Edits to a minibinder against a ParB/Sulfiredoxin domain protein

The target was a ParB/Sulfiredoxin domain-containing protein from Piscirickettsiaceae.

Target sequence: MTWQLIQNPHGLWRATQGAQQIDFVASIDNLADIDYQTVLLDLAKWDAYWQADRCHFVPADLSDFPRACCQSDADYAAELAMHQQKIQRWAQELAGGSGSVPAVCFHSTLAHQRLRIRQGRHRIAYLRSLGVPCFAAAIPKTTLFHLAVKPLFYSI

Starting binder: MKFKLNKAEYLGKEKDPEGYTIYYLRIKDPDDGEYYIFAVRYKSDEDISVKLVYGSKKYDLLPLEAELTEDYLEIYIGDNIYRVFTEDLQ

Nothing was measured in a lab: every structure and effect described here came from a prediction model.

Round 1. With T69N and Y72E, the binder was predicted to bind more avidly, and this became the parent sequence. Binder Y72, on strand 7, had hydrogen-bonded to target E79 and R121 and rested against both and M82. Glutamate gave up that packing and sat near the like-charged E79, but formed a salt bridge with R121, which plausibly outweighed those costs. On strand 6, N69 leaned on target R118 as threonine had. Binder L5 also reached target E79, and the K7 backbone bonded to target D75.

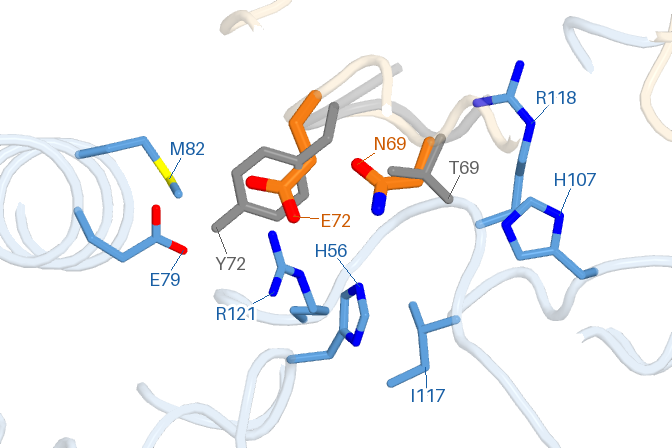
T69N and Y72E with target E79, M82, R118 and R121, showing old side chains in gray, new ones in orange and target residues in blue. In every panel, a dashed line is a polar contact in that particular model; the text counts only contacts that most of the models share.

Round 2. According to the structural model, E72Y with I77T greatly decreased binding, so the parent sequence stayed. Tyrosine recovered its earlier contacts at the expense of the salt bridge to target R121, and the new binder L5 and K7 contacts disappeared. Position 77, also on strand 7, made no lasting contact as either residue, so any effect there was probably indirect.

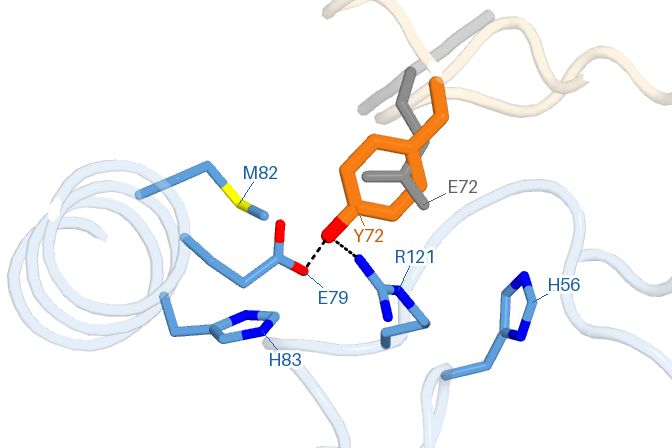
E72Y with target E79, M82 and R121.

Round 3. P63E with E72Y was expected to weaken binding and was dropped. Binder loop position 63 stayed clear of the target, while Y72 again traded the R121 salt bridge for hydrogen bonds and packing. Two losses with different partner edits suggested that glutamate suited position 72 better, even though tyrosine touched more of the target.

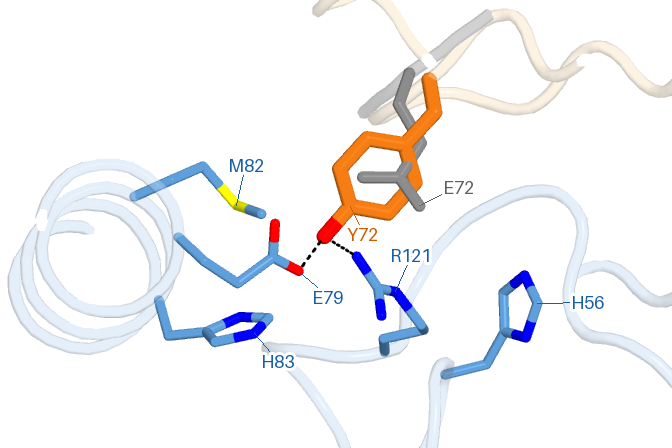
E72Y beside target E79, M82 and R121.

Round 4. With F3L and Y76F, the binder was predicted to bind far less avidly, and neither was kept. Binder F3, in the N-terminal loop, had lain against target H112 and bonded to R54 through its backbone; leucine only grazed target C55, A68 and C69. On strand 7, F76 still met H112 but lacked the hydroxyl that had bonded to target R116. Binder E74 picked up a salt bridge to R116, apparently without making good the losses.

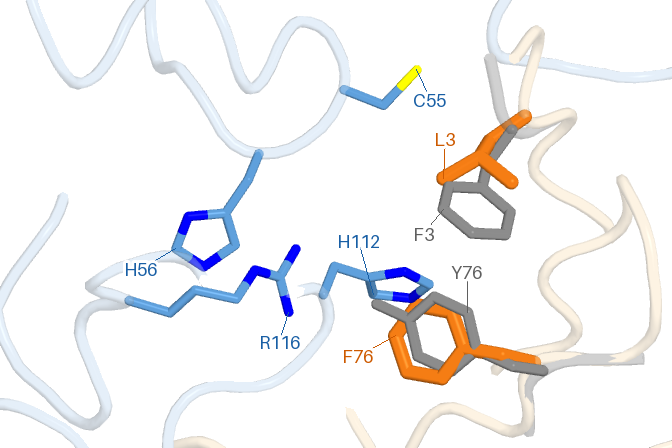
F3L and Y76F with target C55, H112 and R116.

Round 5. The model predicted much weaker binding for L5R with Y76F, leaving the parent sequence unchanged. Binder L5, on strand 1, had nestled against target C55, C70 and E79, with backbone hydrogen bonds to C69 and Q71. Arginine made a salt bridge to E79 but lost the C70 packing and the C69 backbone bond, perhaps being too long and polar for this cysteine-lined patch. F76 again lacked the bond to target R116, so either edit could have been responsible.

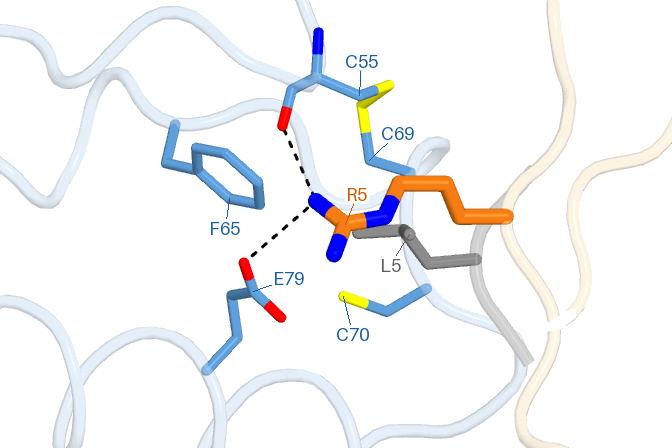
L5R with target C55, C69, C70 and E79.

Round 6. D45F with E65K was expected to weaken binding severely and was set aside. Binder D45, in a loop, had hydrogen-bonded to target H107 and paired with R118, while E65 on strand 6 had bonded to target H112. The model could not place the variant reliably, so its contacts were unknown. Removing two acids and adding a lysine probably clashed with this surface of arginines and histidines.

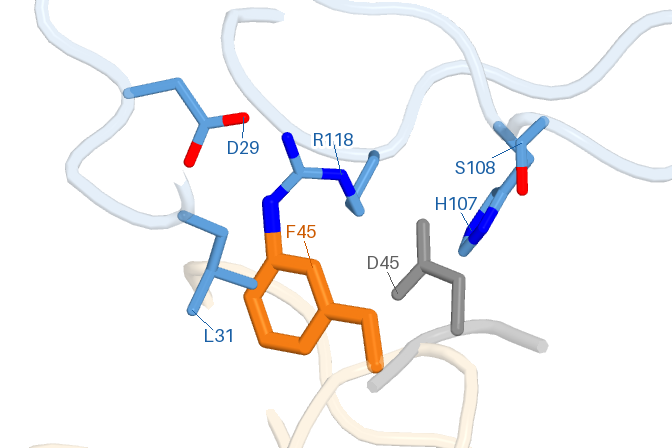
D45F with target H107, S108 and R118.

Round 7. With E70Y and E72Y, the binder was computed to bind much less avidly, so the parent sequence stood. Binder loop residue E70 had paired backbone to backbone with target R118, rested on Q119 and bonded to the G120 backbone. No dependable binding arrangement emerged. Two bulky rings replacing acids near target R118 and R121 may have spoiled both fit and charge pairing.

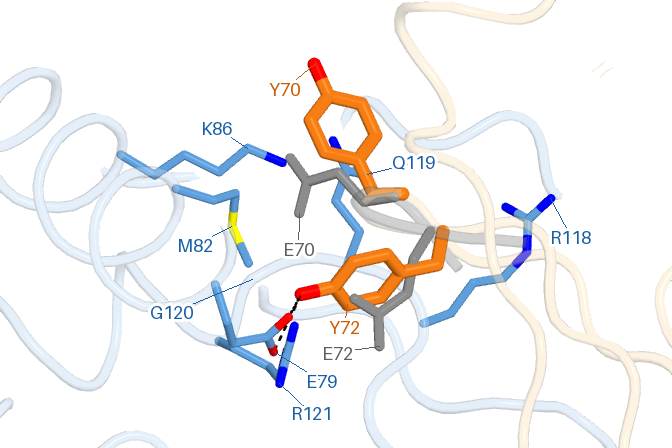
E70Y and E72Y with target R118, Q119, G120 and R121.

Round 8. According to the model, L5Q with Y76H sharply decreased binding, and both were discarded. The complex was too uncertain to interpret. Glutamine put a polar group where binder L5 had met the target cysteines, and the shorter histidine may not have spanned target H112 and R116 as Y76 had.

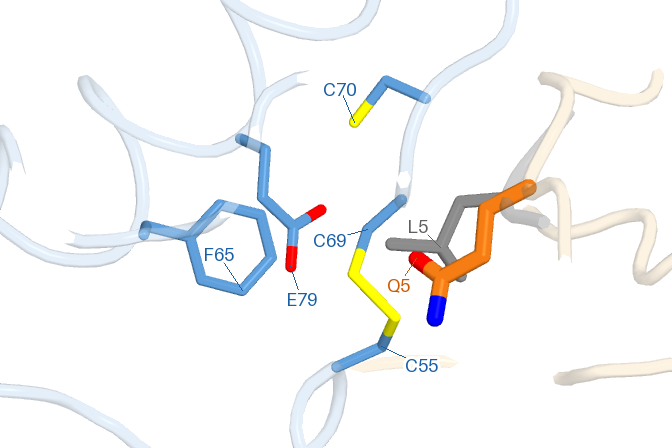
L5Q with target C55, C69, C70 and E79.

Round 9. E46H with N69Y was expected to weaken binding greatly and was not carried forward. Binder loop residue E46 had hydrogen-bonded to target S108, and N69 had lain against target R118. The model settled on no clear placement. Tyrosine may have crowded a spot that had accepted the smaller threonine and asparagine, though the loss of the acid at 46 could also have mattered.

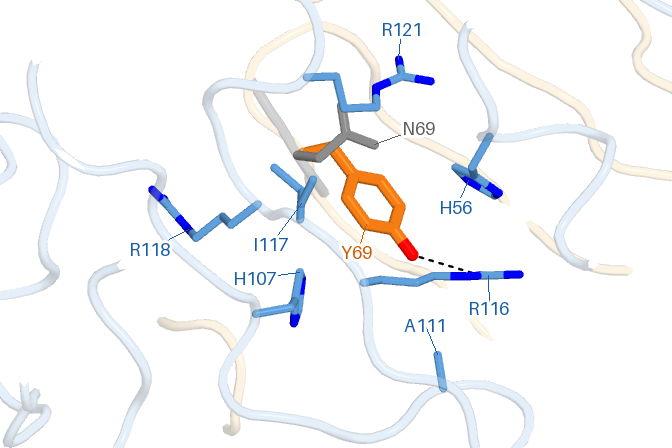
N69Y with target H107, R116 and R118.

Round 10. With E46F and Y76F, the binder was predicted to bind far less avidly, and the parent sequence remained. Binder F46 exchanged the hydrogen bond to target S108 for packing on I34, S108 and T142. F76 touched target A111, H112 and R116 but could not donate tyrosine's hydrogen bond. Binder L5 also lost its hold on target C70, Q71 and E79. The added nonpolar contact seemed a poor substitute for the polar bonds.

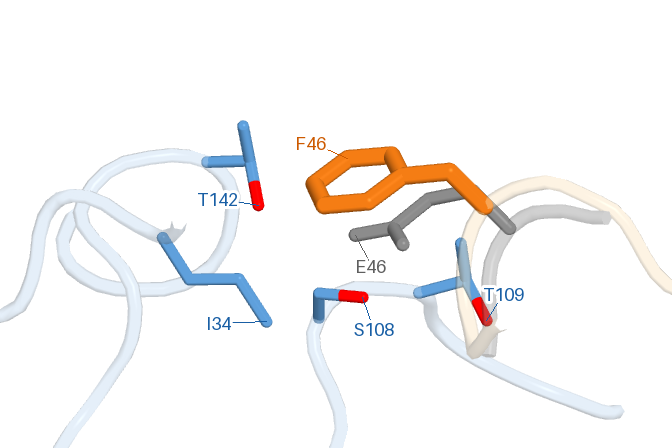
E46F with target I34, S108 and T142.

Round 11. In the structural model, E46H with E67M decreased binding heavily, so neither was retained. Binder E67, on strand 6, had bonded to and packed against target H107 while forming a salt bridge with R116. Methionine could offer packing but no charge, and E46H removed a second acid facing the same target loop. That explanation rested on chemistry alone, since no trustworthy complex was predicted.

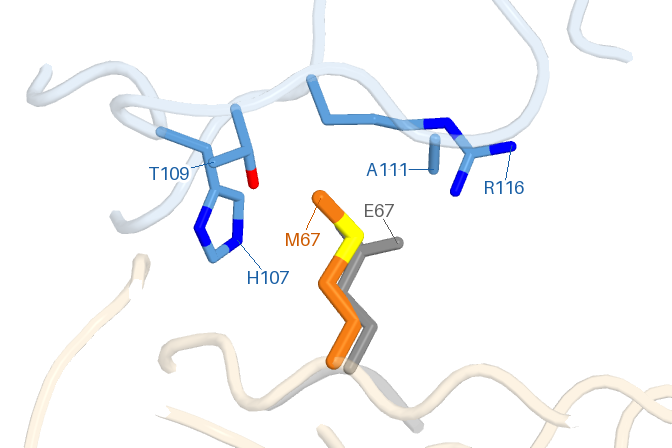
E67M with target H107 and R116.

Round 12. K4Q with E65Y was expected to weaken binding and was dropped. On strand 1, Q4 merely brushed target A68, C69 and Q71, as lysine had. Binder Y65 kept a hydrogen bond to target H112 and added packing, so the local contacts did not explain the decline. Elsewhere, binder E72 lost its salt bridge to target R121, and binder L5 and I81 left target C55, hinting at a shifted fit.

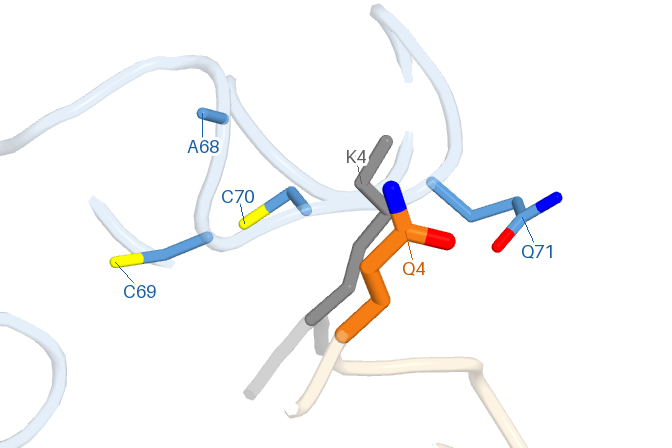
K4Q with target A68, C69 and Q71.

Round 13. With K4I and L5N, the binder was predicted to bind less avidly, leaving the parent sequence in place. Binder I4 lost even lysine's light touch on the target. N5 packed on target C55 and C69 and bonded to the C69 and Q71 backbones, but no longer met C70 or E79. A small polar side chain probably filled this patch less well than leucine.

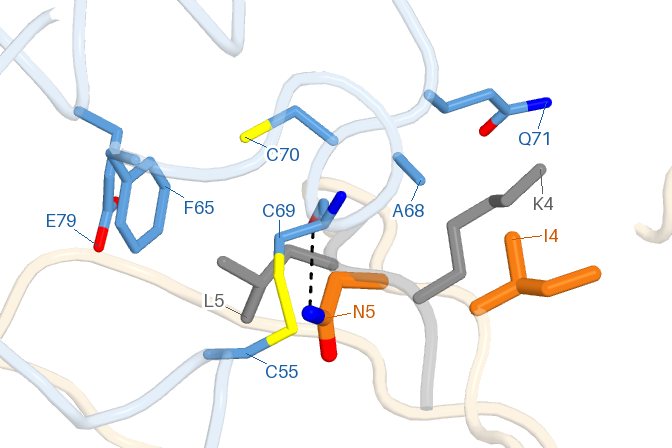
K4I and L5N with target C55, C69, C70, Q71 and E79.

Round 14. According to the structural model, L5I with P17S increased binding, and this became the new parent sequence. Binder I5 kept leucine's packing and both backbone bonds and added packing on target C69, while neighboring K4 gained a hydrogen bond to the target A68 backbone. Isoleucine's branched shape favors strands and may have steadied this pairing. Loop position 17 had no lasting target contact before or after, but an indirect contribution could not be excluded.

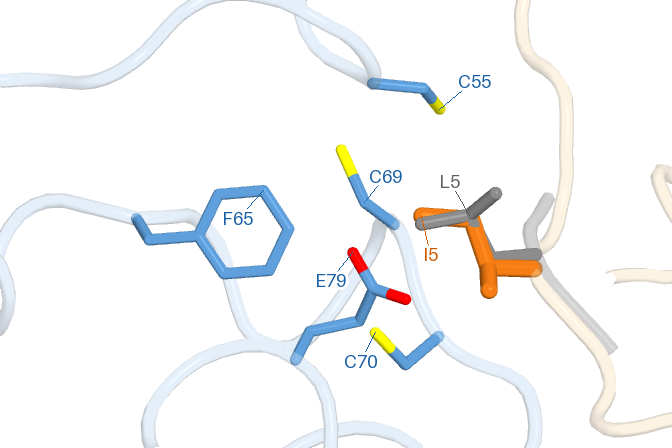
L5I with target C55, C69, C70 and E79.

Round 15. I5L with F85R was expected to weaken binding drastically and was not kept. Binder F85, on strand 8, had covered A78 and M82 on a target helix. The model found no convincing placement for the variant. Leucine at 5 had supported well-defined complexes before, so the likelier cause was a charged arginine facing that nonpolar patch.

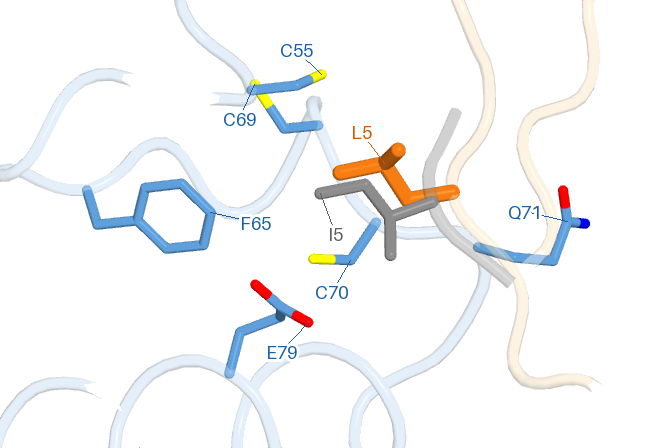
I5L with target C55, C69, C70 and E79, the variant laid onto the earlier design's pose.

Round 16. With K4R and E72V, the binder was computed to bind much less avidly, so the parent sequence stayed. Binder R4 kept the positive charge but lost the bond to target A68. V72 made no persistent contact, forfeiting the salt bridge to target R121, and nearby binder E74 let go of target H56. Valine removed the repulsion from target E79 too, which suggested that this repulsion had been a tolerable price for the salt bridge.

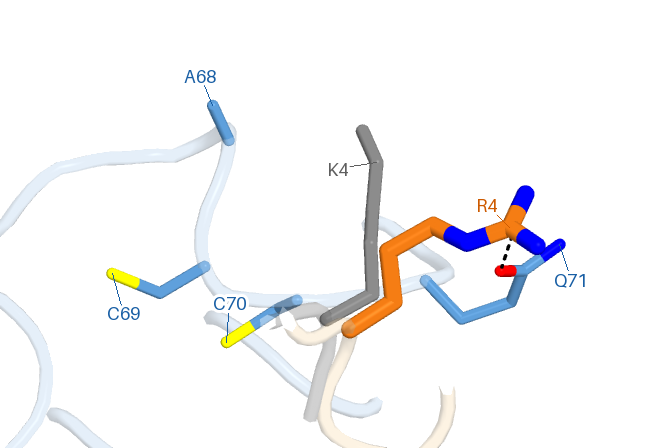
K4R with target A68, C69 and Q71.

Round 17. The model predicted a steep drop in binding for E46S with Y76F, and both were dropped. Binder E46 had bonded to target S108 and packed on S108 and T109; serine scarcely reached S108. F76 once more lost the hydrogen bond to target R116 as binder E74 paired with that arginine. Every variant carrying Y76F had fared much worse, which pointed to the hydroxyl, although the edit was never made alone.

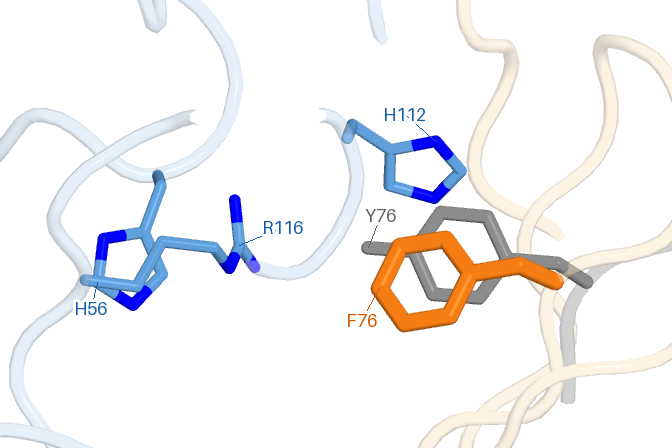
Y76F with target H112 and R116.

Round 18. E70A with R83Q was expected to weaken binding and was not adopted. Binder A70 preserved the backbone pairing with target R118 and the packing on Q119, and gained a backbone bond to K86, but lost the bond to G120. On strand 8, binder R83 had bonded to the target C55 backbone and formed a salt bridge with E79; neutral, shorter glutamine hardly reached E79. Binder K7 paired with E79 instead, seemingly without compensating.

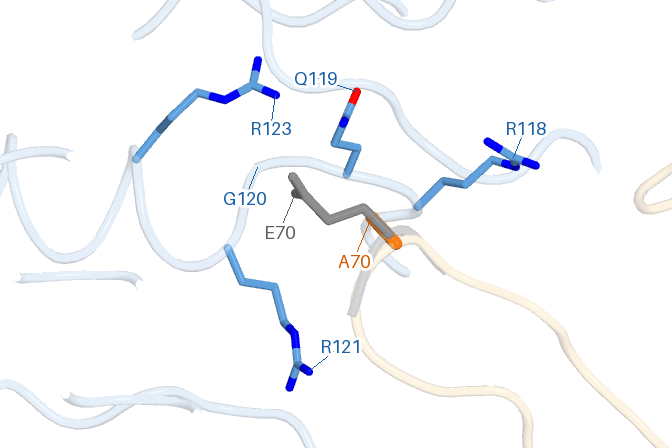
E70A with target R118, Q119 and G120.

The best design was the parent sequence from round 14, carrying L5I, P17S, T69N and Y72E. It was predicted to bind better than the starting binder, with a confidently modelled interface.

Final binder: MKFKINKAEYLGKEKDSEGYTIYYLRIKDPDDGEYYIFAVRYKSDEDISVKLVYGSKKYDLLPLEAELNEDELEIYIGDNIYRVFTEDLQ

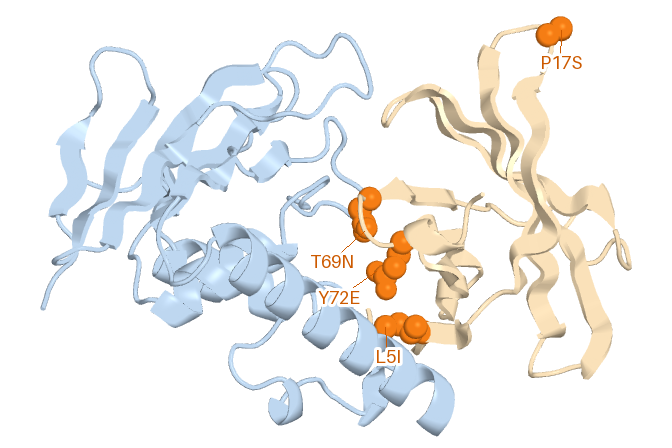
The whole final complex, with the target in pale blue, the binder in pale orange and side chains that differ from the start as orange spheres.

Because edits came in pairs, the preferences at individual positions remained inferences. The predictions favored acidic binder residues along the target's arginine- and histidine-rich stretch: D45 toward H107 and R118, E46 toward S108, E65 toward H112, E67 toward H107 and R116, and E72 toward R121. Binder D71 and E74, never edited, paired with target K86 and R121 and with H56, respectively. The modelled interface also used the binder E70 backbone against target R118, a compact residue at 69, tyrosine with its hydroxyl at 76, and R83 opposite target E79.

Nonpolar side chains were favored at binder position 5, preferably isoleucine, against target C55, C69 and C70, and at F85, against target A78 and M82. Binder K4 and the position 5 backbone tied strand 1 to target A68, C69 and Q71. The predictions argued against polar or charged residues at those nonpolar sites, against removing the Y76 hydroxyl, and against trading interface acids for aromatic or aliphatic side chains, even where the replacement touched more of the target.